Researcher: What does the starting design touch on this glutaredoxin family protein from Betaproteobacteria?

Target: MRLTLLSRTYCHLCHEMEQQVRARLPQGWGLEVVDIDQHPQLESQYDEQVPVLLAGEQELFHHFFDPAQWQAFLGRRGIG

Starting minibinder, 66 residues: SLKMEIYRKLISFLQKKRSSLSEKTFNSFFKQIEDFRQDPSLTEFEQMEIFAQLYDQIIYMAHKEQ

The predicted pose of the binder on its target:
């Protein structure tokens, strides 16, 4: 499974969310970090929401890592 | 200008977070954004850096004070 973190340069909340996800990322899963300011469509859509954690096109949560939503997502994927 | 685009984004975002902030915290951010607008010495790099820092701080304080 490959997750996407929508991020921005100089963003401390983005760095904090990245650390929280990487610490809990199941083995064999990946995390792609995307700087929205390099992608005008992403910037216009997500400017006020970064950091955003996505699975495909589905938002899991934004601004702060959400442990309850993280565990619910893993549960839906059969990871306890 | 870049500075005026950043100013408009920050003011709009701060207003959207008004209900999650104490009056004191809201007024402090408003003053910081006005000081940013009035500072003629900022390079474009410094403007983007301040934008990201104020955006982070507004989110953090709105979360903390809600």

Modeller: All structures and binding effects here are computed, not measured. From binder helix 1, K9 and K16 form salt bridges with the target's acidic patch of E43, D47 and E48. Helix 3 supplies most other contacts, running from target R8 and Y10 past C11 and H12 to a largely hydrophobic surface around L13 and F64. Each mutant is compared with its parent, the best design so far.

Researcher: Binder A52 rests against target Y10. What does A52→L do?

Modeller: Predicted affinity is essentially unchanged, so the parent stays. Leucine keeps Y10 and reaches target R8, while binder Y55 gains a hydrogen bond to target D47 but loses contacts with E48 and Q49. Gains and losses may cancel.

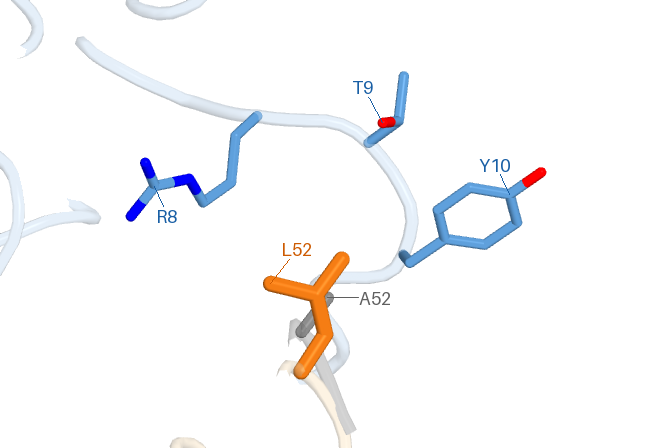
A52→L beside target R8, T9 and Y10, with the old side chain gray, the new one orange and target residues blue. In every panel, a dashed line is a polar contact in that particular model; only those that persist from model to model count as bonds in the text.

Researcher: What about K16→E with Y55→H? K16 pairs with target E48, and Y55 hydrogen-bonds to target H63 and the backbone of E48, Q49 and V50.

Modeller: Predicted affinity falls sharply, and the binder cannot be placed reliably. Glutamate may repel E48 and histidine may be too short for tyrosine's bonds, but their effects are not separated.

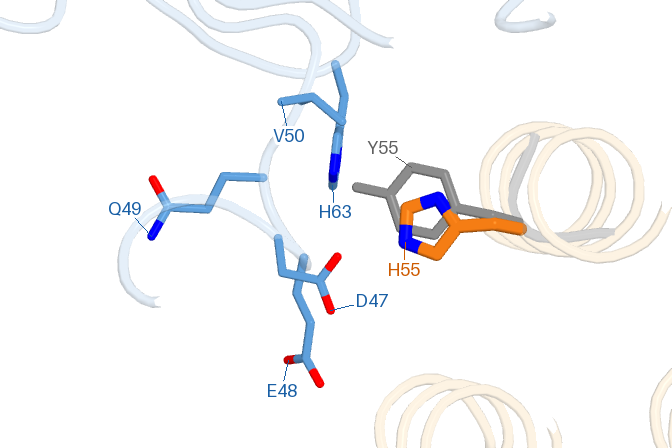
Y55→H overlaid on the parent's pose, near target D47 to V50 and H63.

Researcher: F13 lies against target E48. How does F13→K fare?

Modeller: There is a large fall in predicted affinity, with no dependable pose. Although lysine could complement the acid, the ring's packing probably matters more.

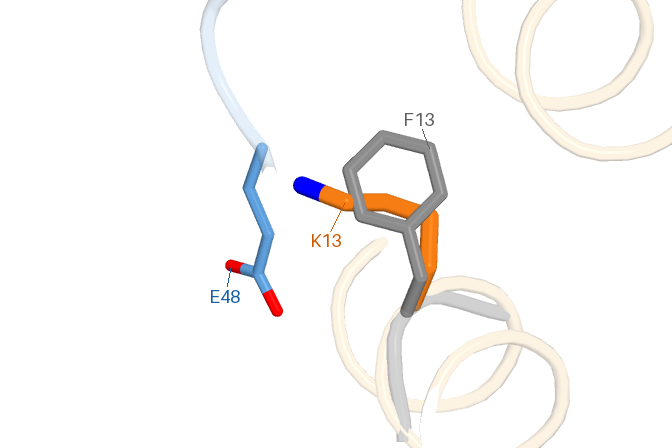
F13→K overlaid on the parent's pose, beside target E48.

Researcher: And K9→E, where lysine bridges to target E43 and D47?

Modeller: Predicted affinity falls steeply. The binding mode is uncertain, but the reversed charge would plausibly turn attraction into repulsion.

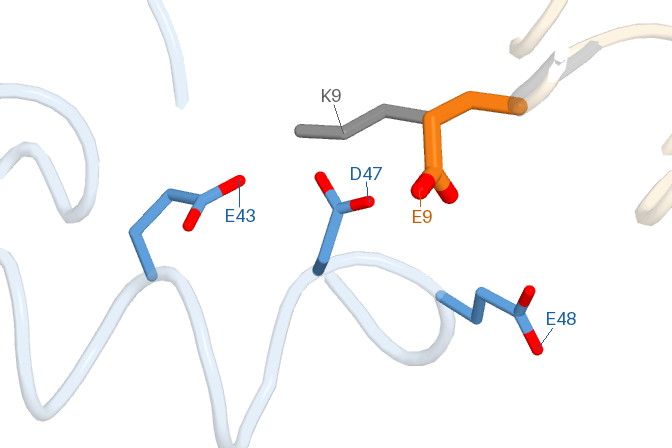
K9→E overlaid on the parent's pose, near target E43, D47 and E48.

Researcher: Binder E49 grazes target Y10, and binder H63 sits against target F64. What of E49→W with H63→Y?

Modeller: Predicted affinity falls, and the placement becomes unclear. Either larger ring might be hard to accommodate.

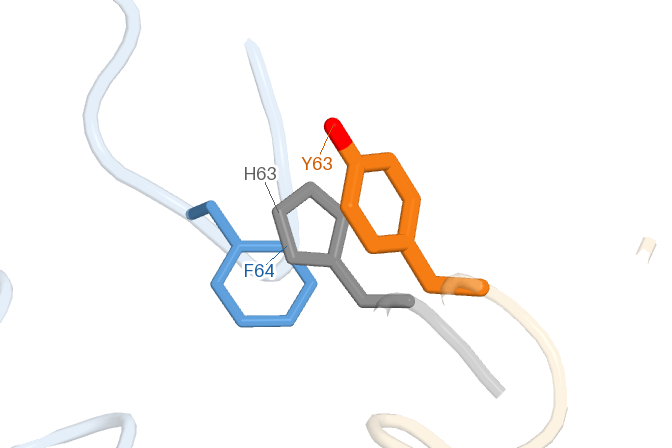
Binder H63→Y beside target F64.

Researcher: D56 touches target C11 and hydrogen-bonds to the backbone of H12. What happens with D56→F?

Modeller: It brings a steep fall in predicted affinity and leaves the contacts unresolved. Phenylalanine cannot accept that hydrogen bond, a likely cause.

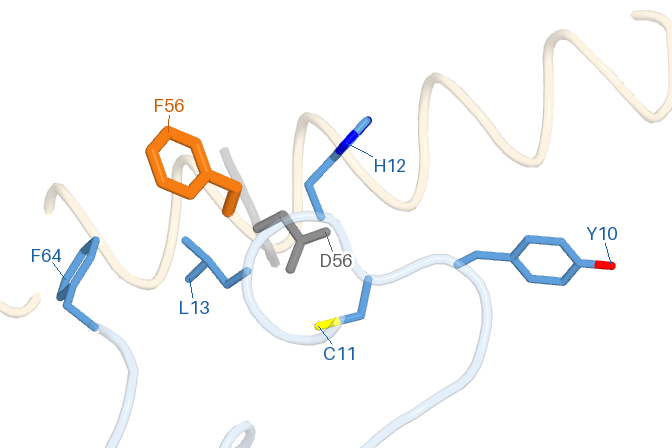
D56→F among target Y10, C11, H12, L13 and F64.

Researcher: Take F45→I with Y55→D. F45 meets target Y10, and Y55 lies along target E48 to V50.

Modeller: Predicted affinity falls, without a trustworthy pose. Both aromatic rings go, and an acid arrives near the acidic patch; any of these could contribute.

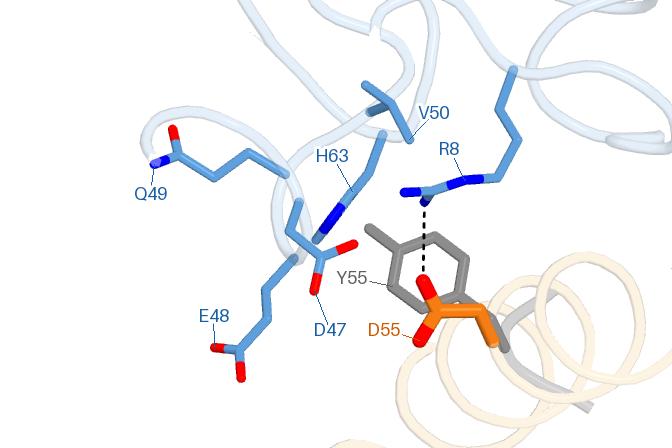
Y55→D near target R8, D47 to V50 and H63.

Researcher: What does binder H63→W do alone, at the contact with target F64?

Modeller: Predicted affinity falls a long way. No clear arrangement emerges, though together with the tyrosine mutant this suggests limited room for larger rings.

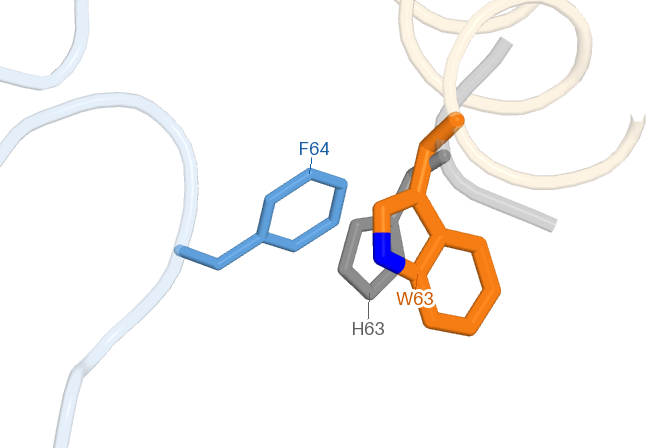
Binder H63→W beside target F64.

Researcher: And F45→K with Y55→R, again replacing the rings on target Y10 and E48 to V50?

Modeller: Predicted affinity rises, and this mutant becomes the parent. K45 only brushes Y10, R55 lies against target R8 despite their like charges, and binder D56 gains packing with target L13. These contacts do not readily explain the rise. Added positive charge may suit the acidic patch, but neither substitution can be credited alone.

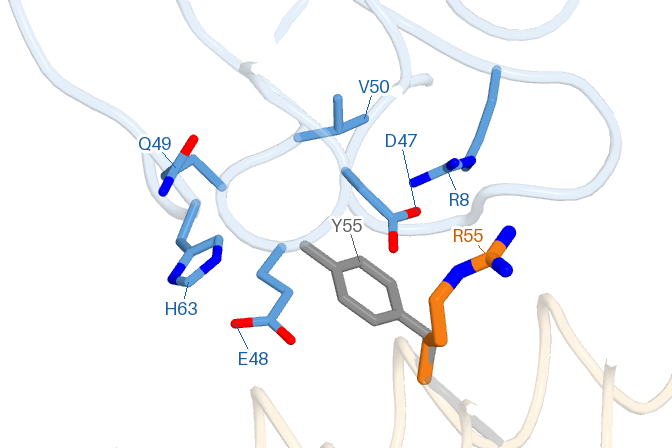
Y55→R near target R8, D47 to V50 and H63.

Researcher: In this parent, E49 and A52 both contact target Y10. What follows from E49→I with A52→L?

Modeller: A fall in predicted affinity. Both keep Y10, L52 adds target R8, and binder R55 trades R8 packing for bonds to target D47. However, binder K9 loses its bridge to E43 and K16 its packing against E48, so a loosened helix 1 may outweigh the gains.

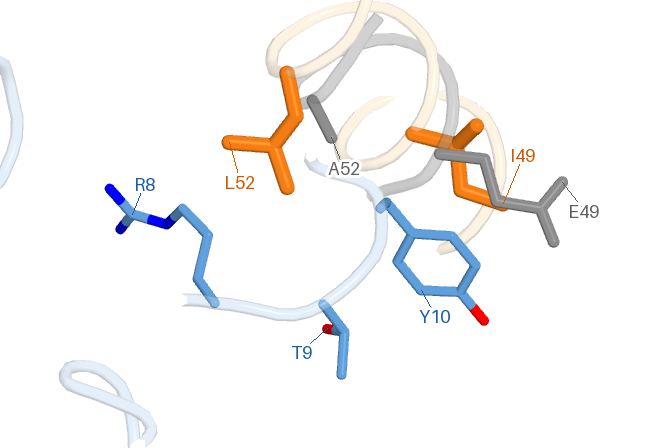
A52→L and E49→I beside target R8, T9 and Y10.

Researcher: D56 now touches target H12 and L13, keeping its backbone hydrogen bond. What about D56→M?

Modeller: Predicted affinity falls heavily, and the pose is in doubt. As with phenylalanine, a hydrophobic side chain seems unable to replace that polar contact.

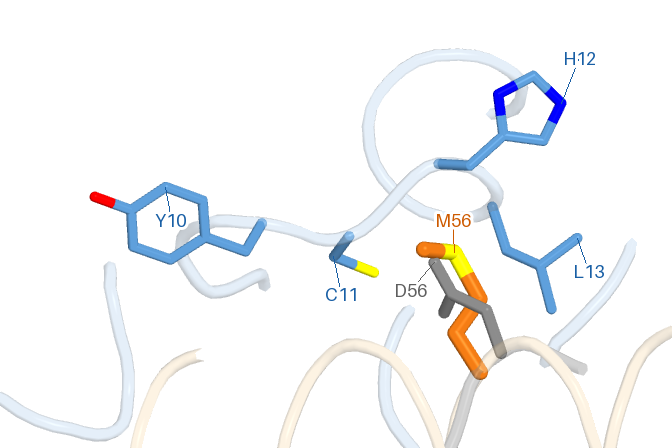
D56→M beside target Y10 to L13.

Researcher: How about E49→W with I59→E? E49 meets target Y10, while I59 nestles against target L13, H63 and F64.

Modeller: The pair causes a large fall in predicted affinity, with no reliable placement. Burying a charge against that surface is probably costly, though tryptophan may contribute.

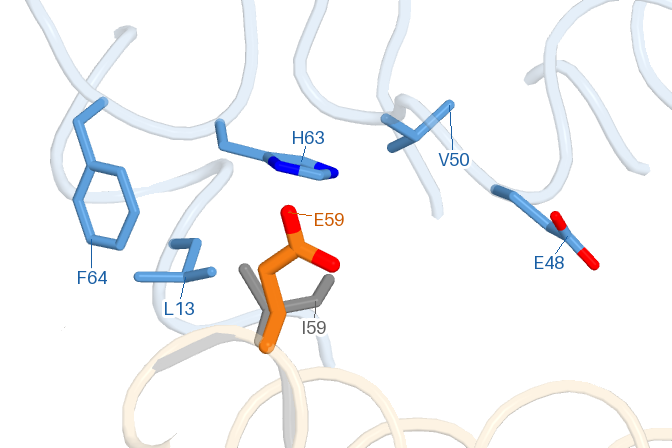
I59→E overlaid on the parent's pose, near target L13, V50, H63 and F64.

Researcher: K17 lightly touches target H63, and Y60 skims target F64. What do K17→P and Y60→F give?

Modeller: Predicted affinity falls sharply, and the geometry is uncertain. Such marginal contacts explain little. Proline may disrupt helix 1, although losing tyrosine's hydroxyl could also matter.

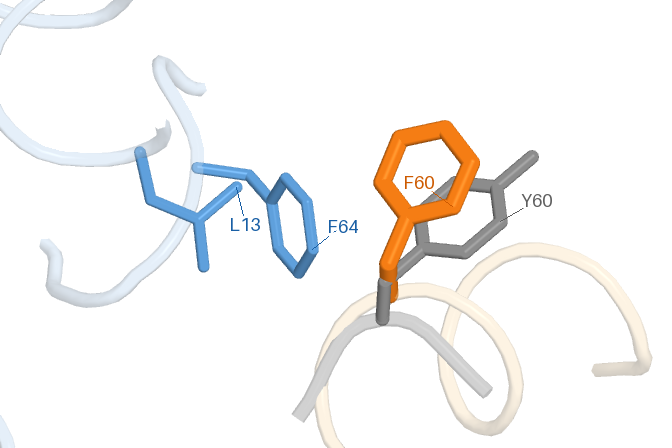
Y60→F near target L13 and F64.

Researcher: And I59→T alone, against target L13, H63 and F64?

Modeller: Predicted affinity falls greatly, with no settled pose. Threonine is branched like isoleucine but smaller and polar, so it probably covers this surface poorly.

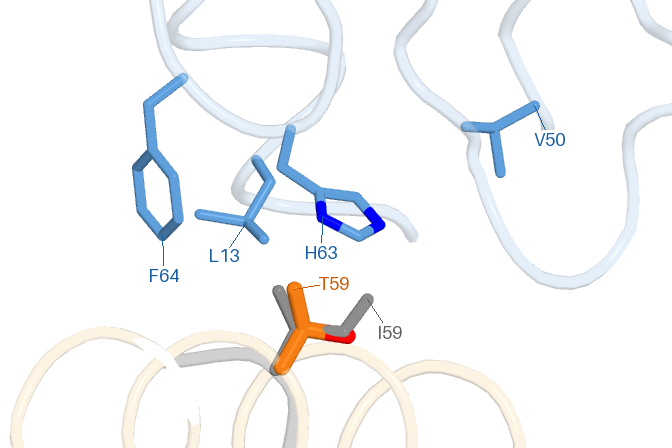
I59→T among target L13, V50, H63 and F64.

Researcher: What about I59→F at that same surface, with M48→A, where methionine leans on target Y10?

Modeller: Again predicted affinity falls steeply, and the new contacts cannot be trusted. Phenylalanine may crowd the site, alanine may give up useful packing, or both.

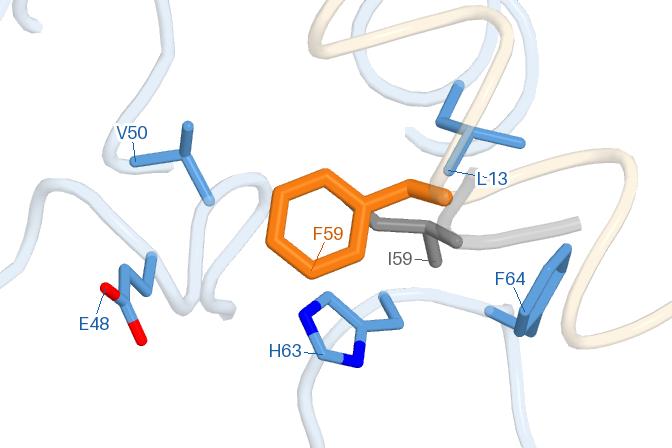
I59→F near target L13, V50, H63 and F64.

Researcher: What does M48→L do at that Y10 contact?

Modeller: Predicted affinity rises, so L48 is carried forward. It still packs against Y10, and the contacts offer no explanation. Perhaps the less flexible leucine fits at lower cost.

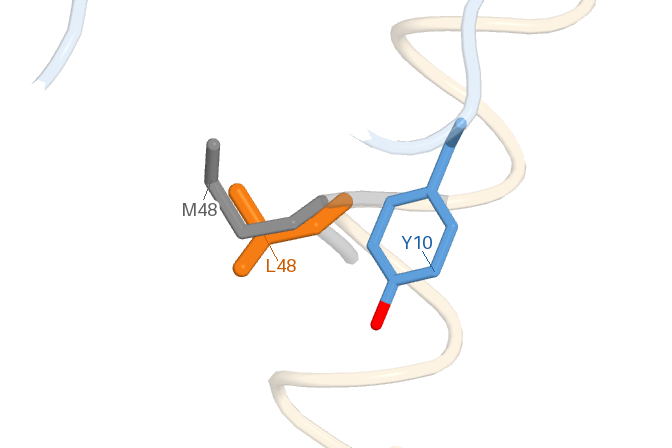
M48→L beside target Y10.

Researcher: Its neighbour E49 also rests on target Y10. How does E49→K fare?

Modeller: Predicted affinity rises sharply, making this the parent. K49 keeps Y10, and binder K45 now packs there too. Binder F51 meets target R8, while R55 gives up packing there and hydrogen-bonds to the backbone of target D47. The charge reversal may favor the acidic target surface and help helix 3 settle.

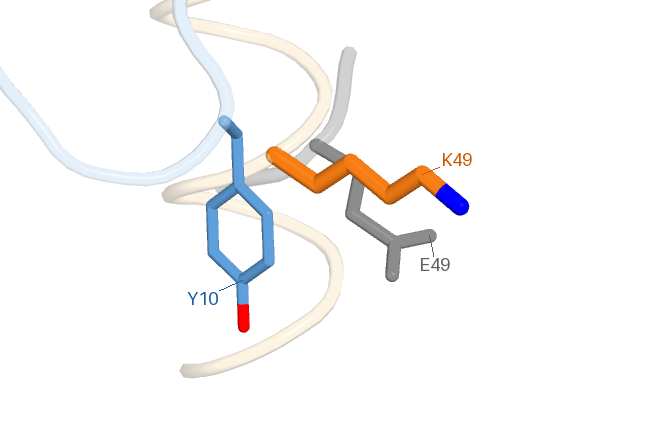
E49→K beside target Y10.

Researcher: And K49→E with D56→E? K49 contacts target Y10, while D56 touches target C11, H12 and L13 and bonds to the H12 backbone.

Modeller: Predicted affinity falls far below the parent's. E56 hydrogen-bonds to the backbones of both H12 and L13, and E49 retains Y10. Yet binder K45 and L48 lose their Y10 packing, and R55 replaces F51 against target R8. Undoing the favorable lysine probably contributes, so the effect of E56 itself is unclear.

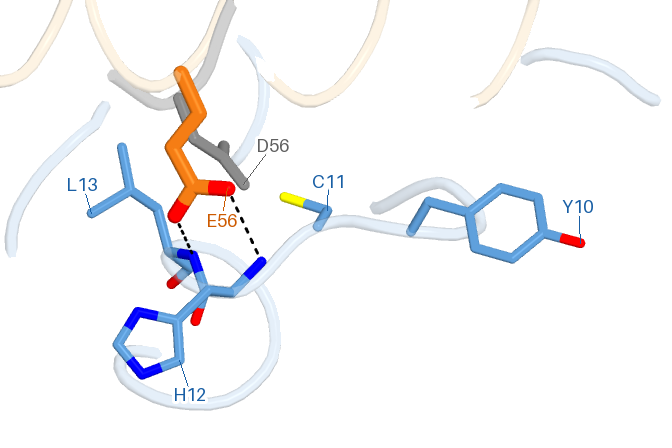
D56→E beside target Y10 to L13.

Researcher: Which design comes out best overall?

Modeller: The one carrying F45→K, M48→L, E49→K and Y55→R. Its interface is confidently modelled, and its predicted affinity is far above the starting design's.

Final sequence: SLKMEIYRKLISFLQKKRSSLSEKTFNSFFKQIEDFRQDPSLTEKEQLKIFAQLRDQIIYMAHKEQ

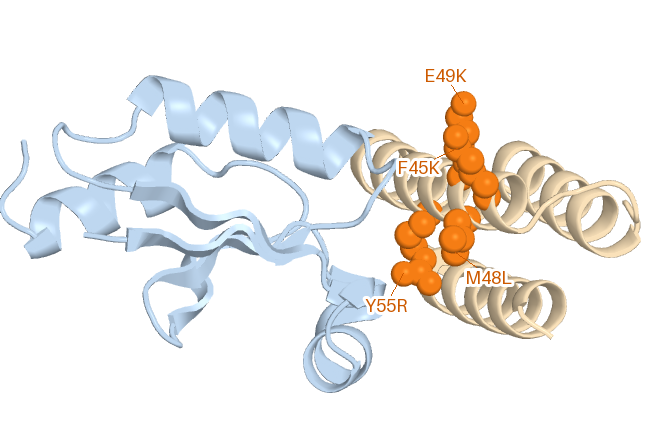
The final complex, with the target pale blue, the binder pale orange and side chains that differ from the start as orange spheres.

Researcher: So what does this target want from a binder?

Modeller: The predictions favor positive side chains facing its acidic patch: binder K9 at target E43, K16 at E48 and R55 at D47, with the ring of binder F13 also against E48. Around target Y10 they favor K45, L48 and K49, with alanine sufficient at 52, though K45 and R55 are supported only as a pair. Further along helix 3, they favor D56 accepting a backbone hydrogen bond from target H12, a medium-sized hydrophobic I59 against target L13, H63 and F64, and a modest ring at binder 63 against F64.

They argue against an acid at binder 9, lysine at 13, hydrophobic replacements at 56, a small polar residue at 59 and tryptophan at 63. Acids at 16, 55 or 59 and proline in helix 1 also look unfavorable, but that evidence comes only from paired substitutions.